Student: The target is intraflagellar transport protein 25 homolog, from Elasmobranchii.

Target sequence: MKQDFGLTVAGTQVVLAASGDEKHPPENIIDGNSETFWITTGMFPQEFILSFANLIKISSVKIHCYNVHSLSIEKSVARDPIDFEPLTNSELERSEEQLQMEEFTQVGTSATHLRFLIKSGFDHFVSIHKVTVEGTEENA

Starting minibinder: RRRNLSKEEREKERKTLREVKEILRKRKEILLELAKEVAGEDFPNPEEAEEELQRRFNRYYVRRNR

Folding the sequences together gives this model.
């Protein structure tokens, strides 16, 4: 019963993004289309927040991106996108010939929200192409 | 290497990455040109100069999504 909650069709929304433009909106992160992307338009730090339709137990998180250097992921179990606590930190390697991909396995935590904090990049702007959140719904 | 992509998936990724790189190159050119303008002006501190730079850059892109 594991599924990908990094999708609009799974009921997930991007409830906050620090910047962007109309041609590359943050919803592209979760539209399931590998050819779309969100591009930042502001100074670091940059962030976006995913809100799941229900509480989920996360087994893994994967992100495809470009120019990202320092990335932190935080989670919340609150009804609103507040009370975030640290989940993981990573410094991604520069990549010129392919998208960066970072995967966090064995997460084993519950969340209603995930916050992705991009603390720095290899240049002024970054792009986020896809986030995959594998897990299961926690229900009665 | 962290991914096993088909030949078609790799080609789509390369095309997408080329598109991203071109967009970022153009945005960086605009940002650097604006930075030269701001650097030629007086500001009380570097933070206010950065805020003005961001405001001018935002005029090229509609707005933040909040």

Tutor: All structures and outcomes here are computed predictions, not measurements of binding.

Student: What does L24W/R63H do to the binder?

Tutor: Computed binding goes down sharply. Trp24, in helix 1, keeps leucine's contacts with target Tyr66 and Phe125 and adds Asn67, but nearby binder Leu31 loses target His124. His63 gives up a faint contact with target Glu22. Tryptophan may be too bulky, though its effect isn't isolated.

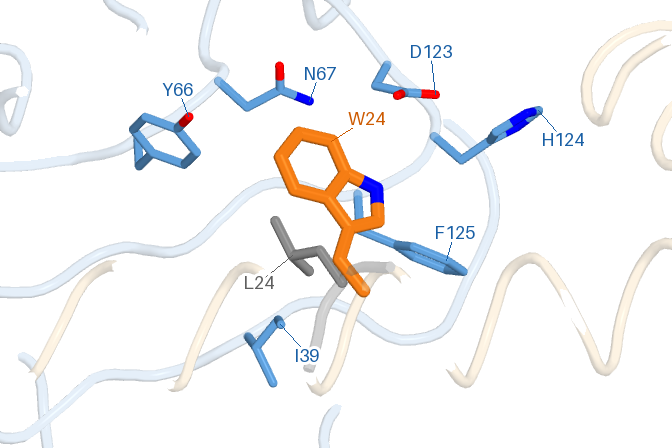
L24W near target Tyr66, Asn67 and Phe125, with the old side chain gray, the new one orange and target residues blue. The close-ups each come from a single predicted structure, whose polar contacts are dashed; the discussion ignores those that don't recur across predictions.

Student: And R3Q/L31H?

Tutor: The prediction is essentially unchanged, so the starting design stays. In the binder's opening loop, Gln3 loses arginine's contacts with target Leu99 and Met101, while His31 rests against target His124 and Phe125 as leucine does.

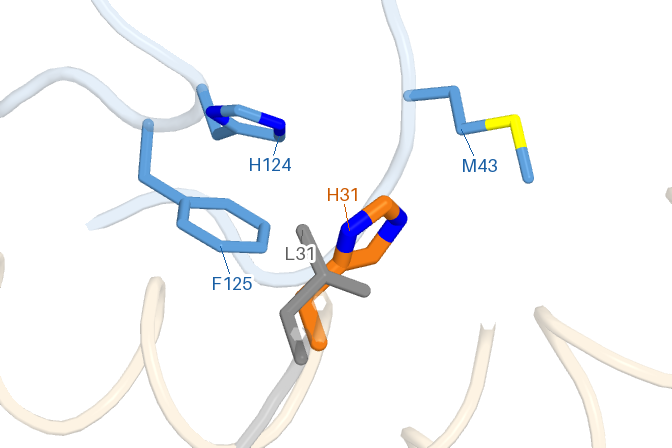
L31H beside target His124 and Phe125.

Student: How does L24M/E50R fare?

Tutor: The modelled interface improves, and this candidate becomes the baseline. Met24 keeps target Tyr66 and Phe125 and also reaches Ile39, Val126 and Ser127. Arg50, in helix 2, meets target Met43 just as glutamate does. Flexible methionine plausibly fills this largely hydrophobic patch better, although either replacement could contribute.

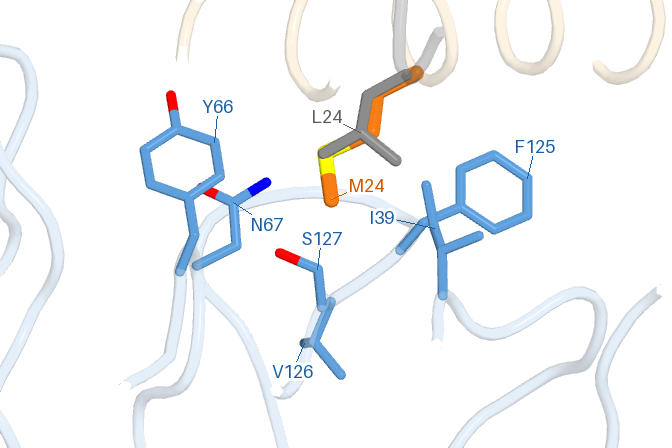
L24M among target Ile39, Tyr66, Phe125, Val126 and Ser127.

Student: What about K21L/N58V?

Tutor: It comes out behind in the prediction. Leu21 still touches target Tyr66 but cannot make lysine's hydrogen bond to the backbone of target Glu96. Val58 loses a marginal contact with target Thr41. The missing hydrogen bond may be part of the cost.

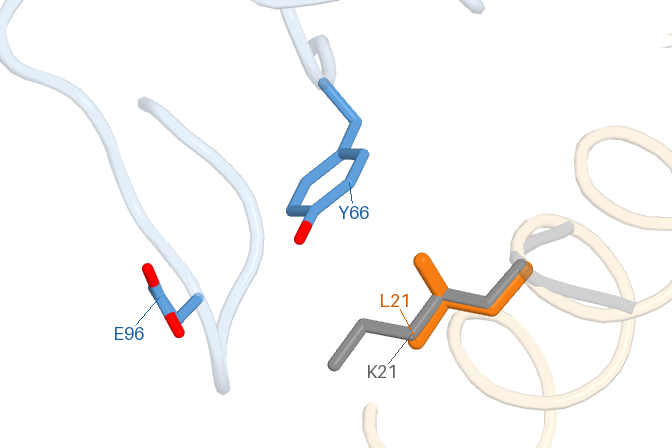
K21L with target Tyr66 and Glu96.

Student: And T16I/R27H?

Tutor: Computed binding holds level, so the baseline stands. Ile16 lies against target Glu35 and Phe37, like threonine. His27 trades arginine's salt bridge to target Asp21 for a hydrogen bond, which may be an adequate substitute.

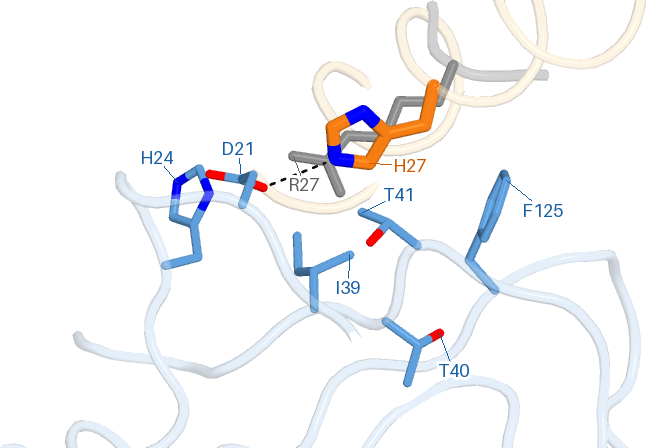
R27H near target Asp21, Thr41 and Phe125.

Student: What happens with K12R/Y61V?

Tutor: This candidate is predicted to bind more tightly and becomes the baseline. Arg12 adds a salt bridge to target Glu35, which lysine only touches. Val61 settles against target Asp21 and Thr41, where tyrosine merely grazes Asp21. Binder Lys21 also gains a salt bridge to target Glu96. Charge pairing and a closer fit could both help.

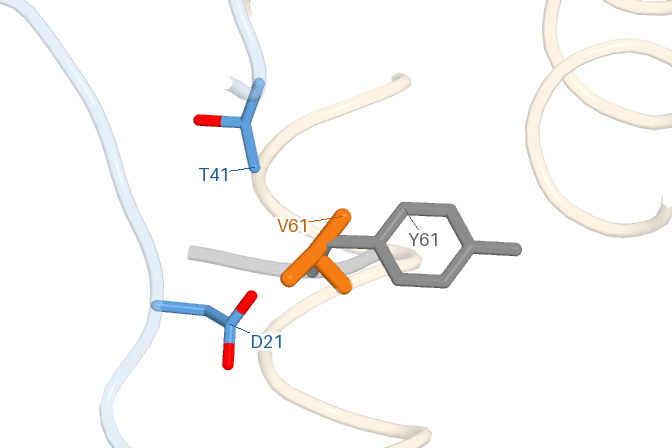
Y61V beside target Asp21 and Thr41.

Student: How about R2V/N65E?

Tutor: It ties with the baseline in the prediction and isn't kept. Val2 drops a glancing contact with target His64. Glu65 loses asparagine's hydrogen bond to target Asp21, but its backbone bonds to target Lys23, perhaps compensating.

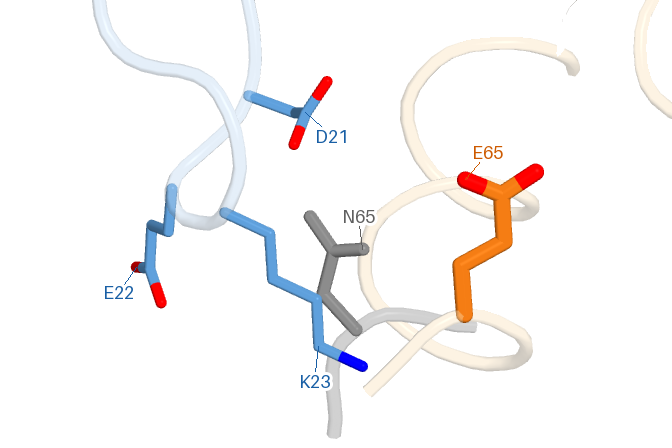
N65E near target Asp21, Glu22 and Lys23.

Student: And R27Y/R50E?

Tutor: Computed binding hardly moves, and the baseline remains. Tyr27 hydrogen-bonds to target Asp21 in place of the salt bridge and stays against target Phe125. Glu50 still touches target Met43. Tolerance of this reversal hints that Met24 matters more than Arg50 in their joint gain.

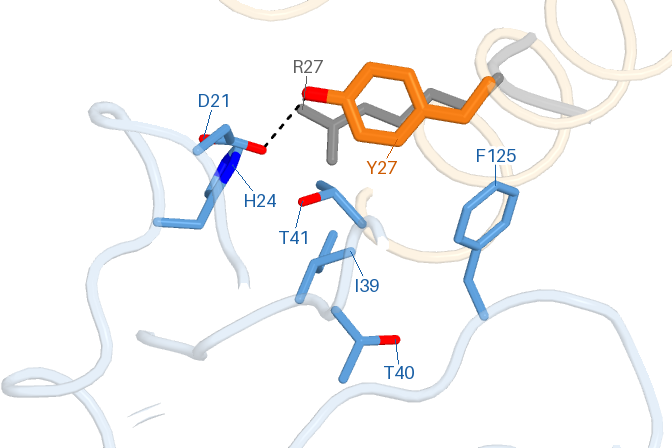
R27Y with target Asp21, Ile39 and Phe125.

Student: What does R27V/R64W do?

Tutor: The modelled interface deteriorates badly. Val27 retains target Phe125, but its short, nonpolar side chain cannot pair with target Asp21. Binder position 64 has no stable contact before or after, so the lost salt bridge is the likelier cause.

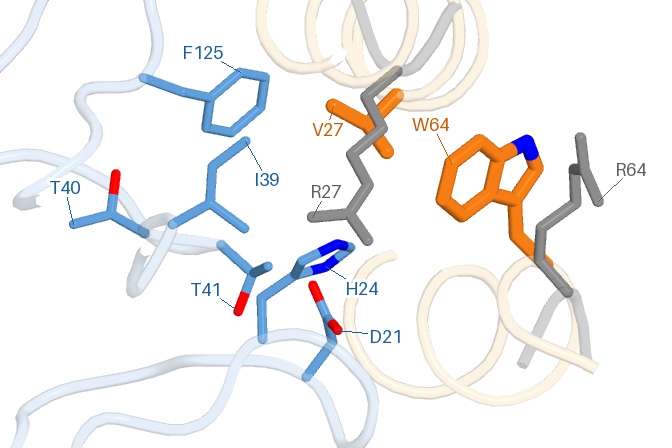
R27V/R64W, with target Asp21 and Phe125 among the residues drawn.

Student: And T16V/L32Y?

Tutor: The pair is computed to be unfavorable. Val16 keeps threonine's contacts with target Glu35 and Phe37, and Tyr32 hydrogen-bonds to target His124, which Leu32 only brushes. However, the binder shifts, and its Gln54 loses a hydrogen bond to the backbone of target Thr41. That rearrangement may outweigh the new bond.

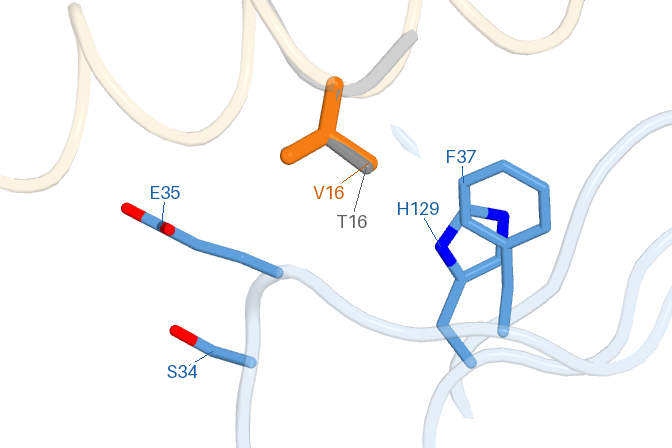
T16V beside target Glu35 and Phe37.

Student: How does R50K/R59K compare?

Tutor: The prediction is about the same, so neither is retained. Both preserve positive charge: Lys50 takes over the contact with target Met43, and binder position 59 still has no lasting partner.

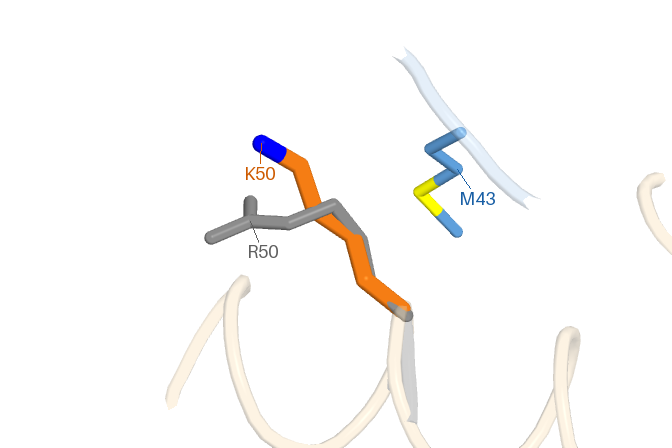
R50K next to target Met43.

Student: What about R2T/N58F?

Tutor: Computed binding goes down. Thr2 skims target Met101 instead of His64, while Phe58 skims target Gly20 as well as Thr41. Binder Val61 and Asn65 lose packing against target Asp21, but these small changes offer no clear explanation.

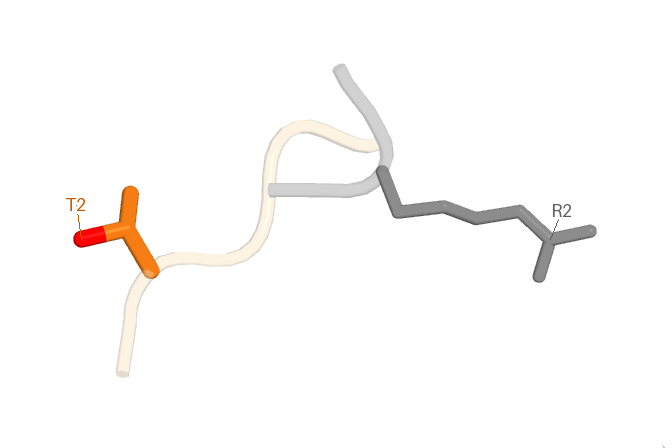
R2T, with the old binder overlaid on the new pose and no target residue near enough to draw.

Student: And E13L/Q54T?

Tutor: This candidate is predicted to bind more weakly. Binder Glu13 and Gln54 hydrogen-bond to the target backbone at Leu99 and Thr41, respectively. Leu13 instead touches target Ser34, and the shorter Thr54 scarcely reaches target Gly42 and Met43. Either lost bond could matter.

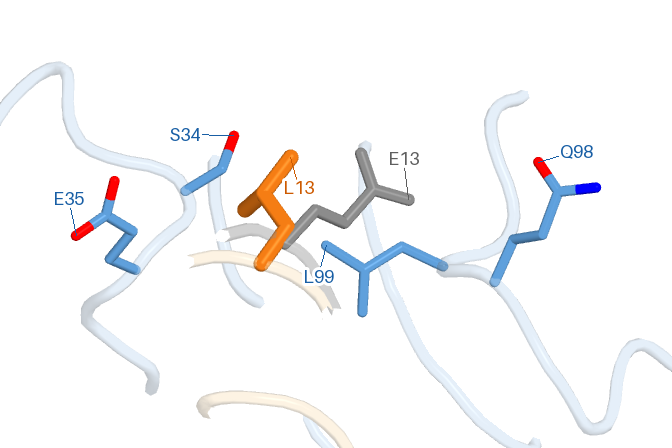
E13L near target Ser34 and Leu99.

Student: What comes of M24L/V61Y?

Tutor: It falls behind in the prediction. Of methionine's target partners, Leu24 keeps only Tyr66, while Tyr61 holds target Thr41 but loses Asp21. Both restore starting residues, and looser packing at either site may explain the drop.

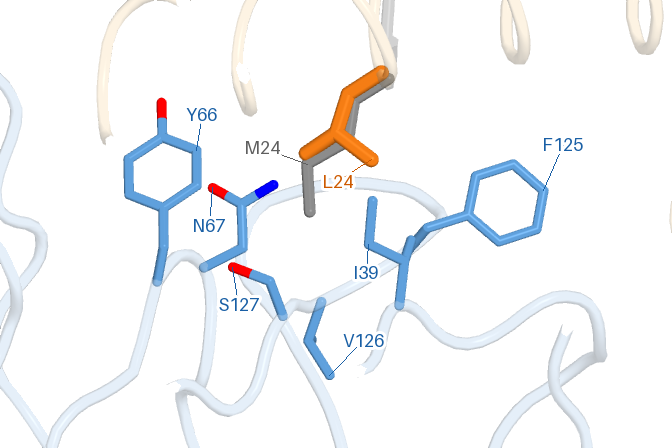
M24L among target Ile39, Tyr66, Phe125, Val126 and Ser127.

Student: And R27V/F57Y?

Tutor: Computed binding drops steeply. Val27 again forfeits the salt bridge to target Asp21. Tyr57 hydrogen-bonds to that aspartate but loses phenylalanine's contact with target Phe125. The new bond apparently cannot make up for these losses.

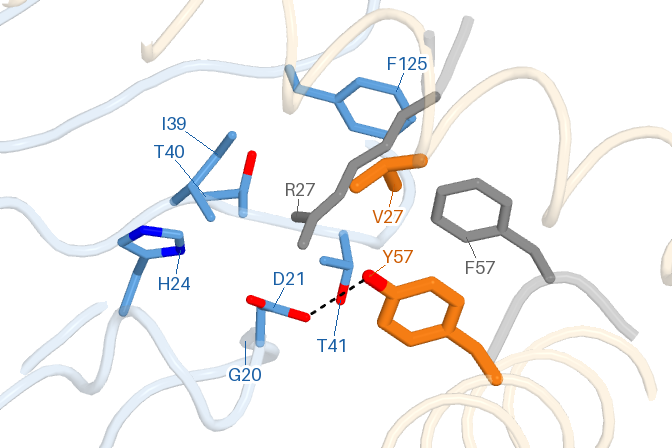
R27V/F57Y with target Asp21, Thr41 and Phe125.

Student: How about R3L/R27K?

Tutor: The modelled interface is comparable, leaving the baseline in place. Leu3 loses only a faint contact with target Met101. Lys27 preserves the salt bridge to target Asp21 and the contact with Phe125, as suits another long, positive side chain.

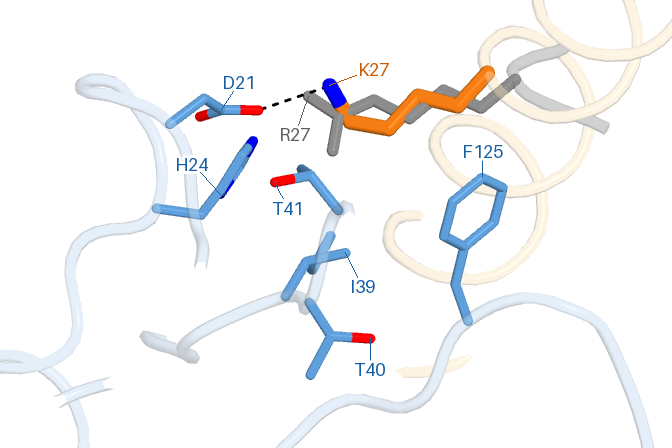
R27K near target Asp21 and Phe125.

Student: What does R3W/N65K change?

Tutor: Little in computed binding, so it isn't carried forward. Trp3 lets go of target Met101. Lys65 exchanges asparagine's contacts with target Asp21 and Lys23 for a salt bridge to Glu22, possibly an even trade.

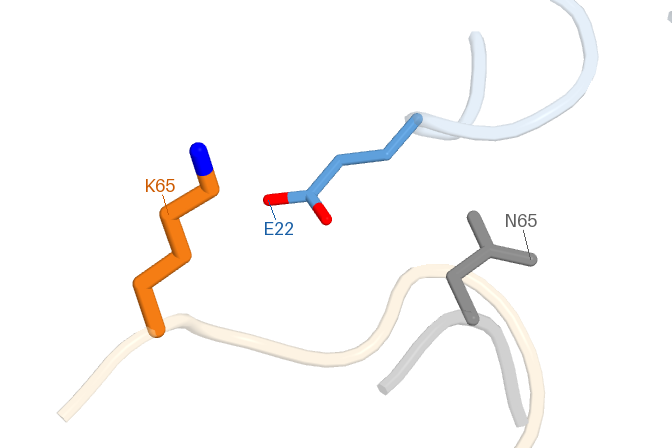
N65K beside target Glu22, with the old binder overlaid on the new pose.

Student: And M24L/L32P?

Tutor: That is computed to be strongly unfavorable. Leu24 loses methionine's reach to target Val126 and Ser127, and Pro32 loses a light touch on target His124. Proline lacks the backbone hydrogen that a helix uses for bonding, so it may also disrupt helix 1.

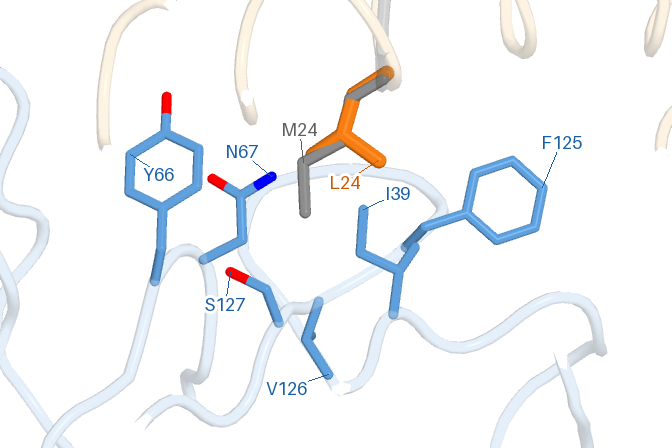
M24L near target Tyr66, Phe125, Val126 and Ser127.

Student: Which candidate is best overall?

Tutor: The one carrying K12R/L24M/E50R/Y61V. It comes out far ahead of the start in the prediction, with a confidently modelled interface.

Final sequence: RRRNLSKEERERERKTLREVKEIMRKRKEILLELAKEVAGEDFPNPEEAREELQRRFNRYVVRRNR

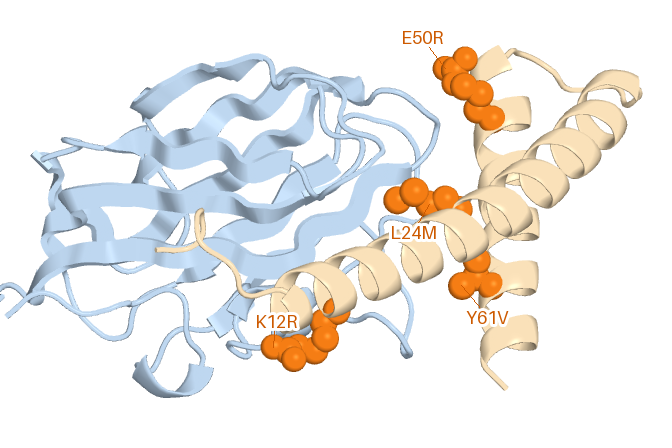
The final complex, with the target pale blue, the binder pale orange and side chains that differ from the start as orange spheres.

Student: So what does this target want from a binder?

Tutor: The replacements come in pairs, so individual preferences are inferences. Along helix 1, the predictions favor a hydrophobic face: binder Leu17 against target Tyr66, binder Val20 and Ile23 against target Phe37, and a flexible Met24 reaching target Ile39, Tyr66 and Phe125 through Ser127. Binder position 27 appears to need a polar partner for target Asp21, with arginine, lysine, histidine and tyrosine all serving.

Around that face, the favored model pairs binder Arg12, Lys21 and Lys28 with target Glu35, Glu96 and Asp123, respectively, while binder Glu13 and Gln54 hydrogen-bond to the target backbone. On helix 2, it places aromatic Phe57 against target Thr41 and Phe125, and compact Val61 against target Asp21 and Thr41. Binder positions 3, 50 and 65 tolerate variety.

The predictions disfavor candidates with valine at binder position 27, tryptophan or leucine at 24, proline or tyrosine at 32, or hydrophobic residues at 58, along with those that give up the hydrogen bonds from positions 13, 21 and 54 to the target backbone.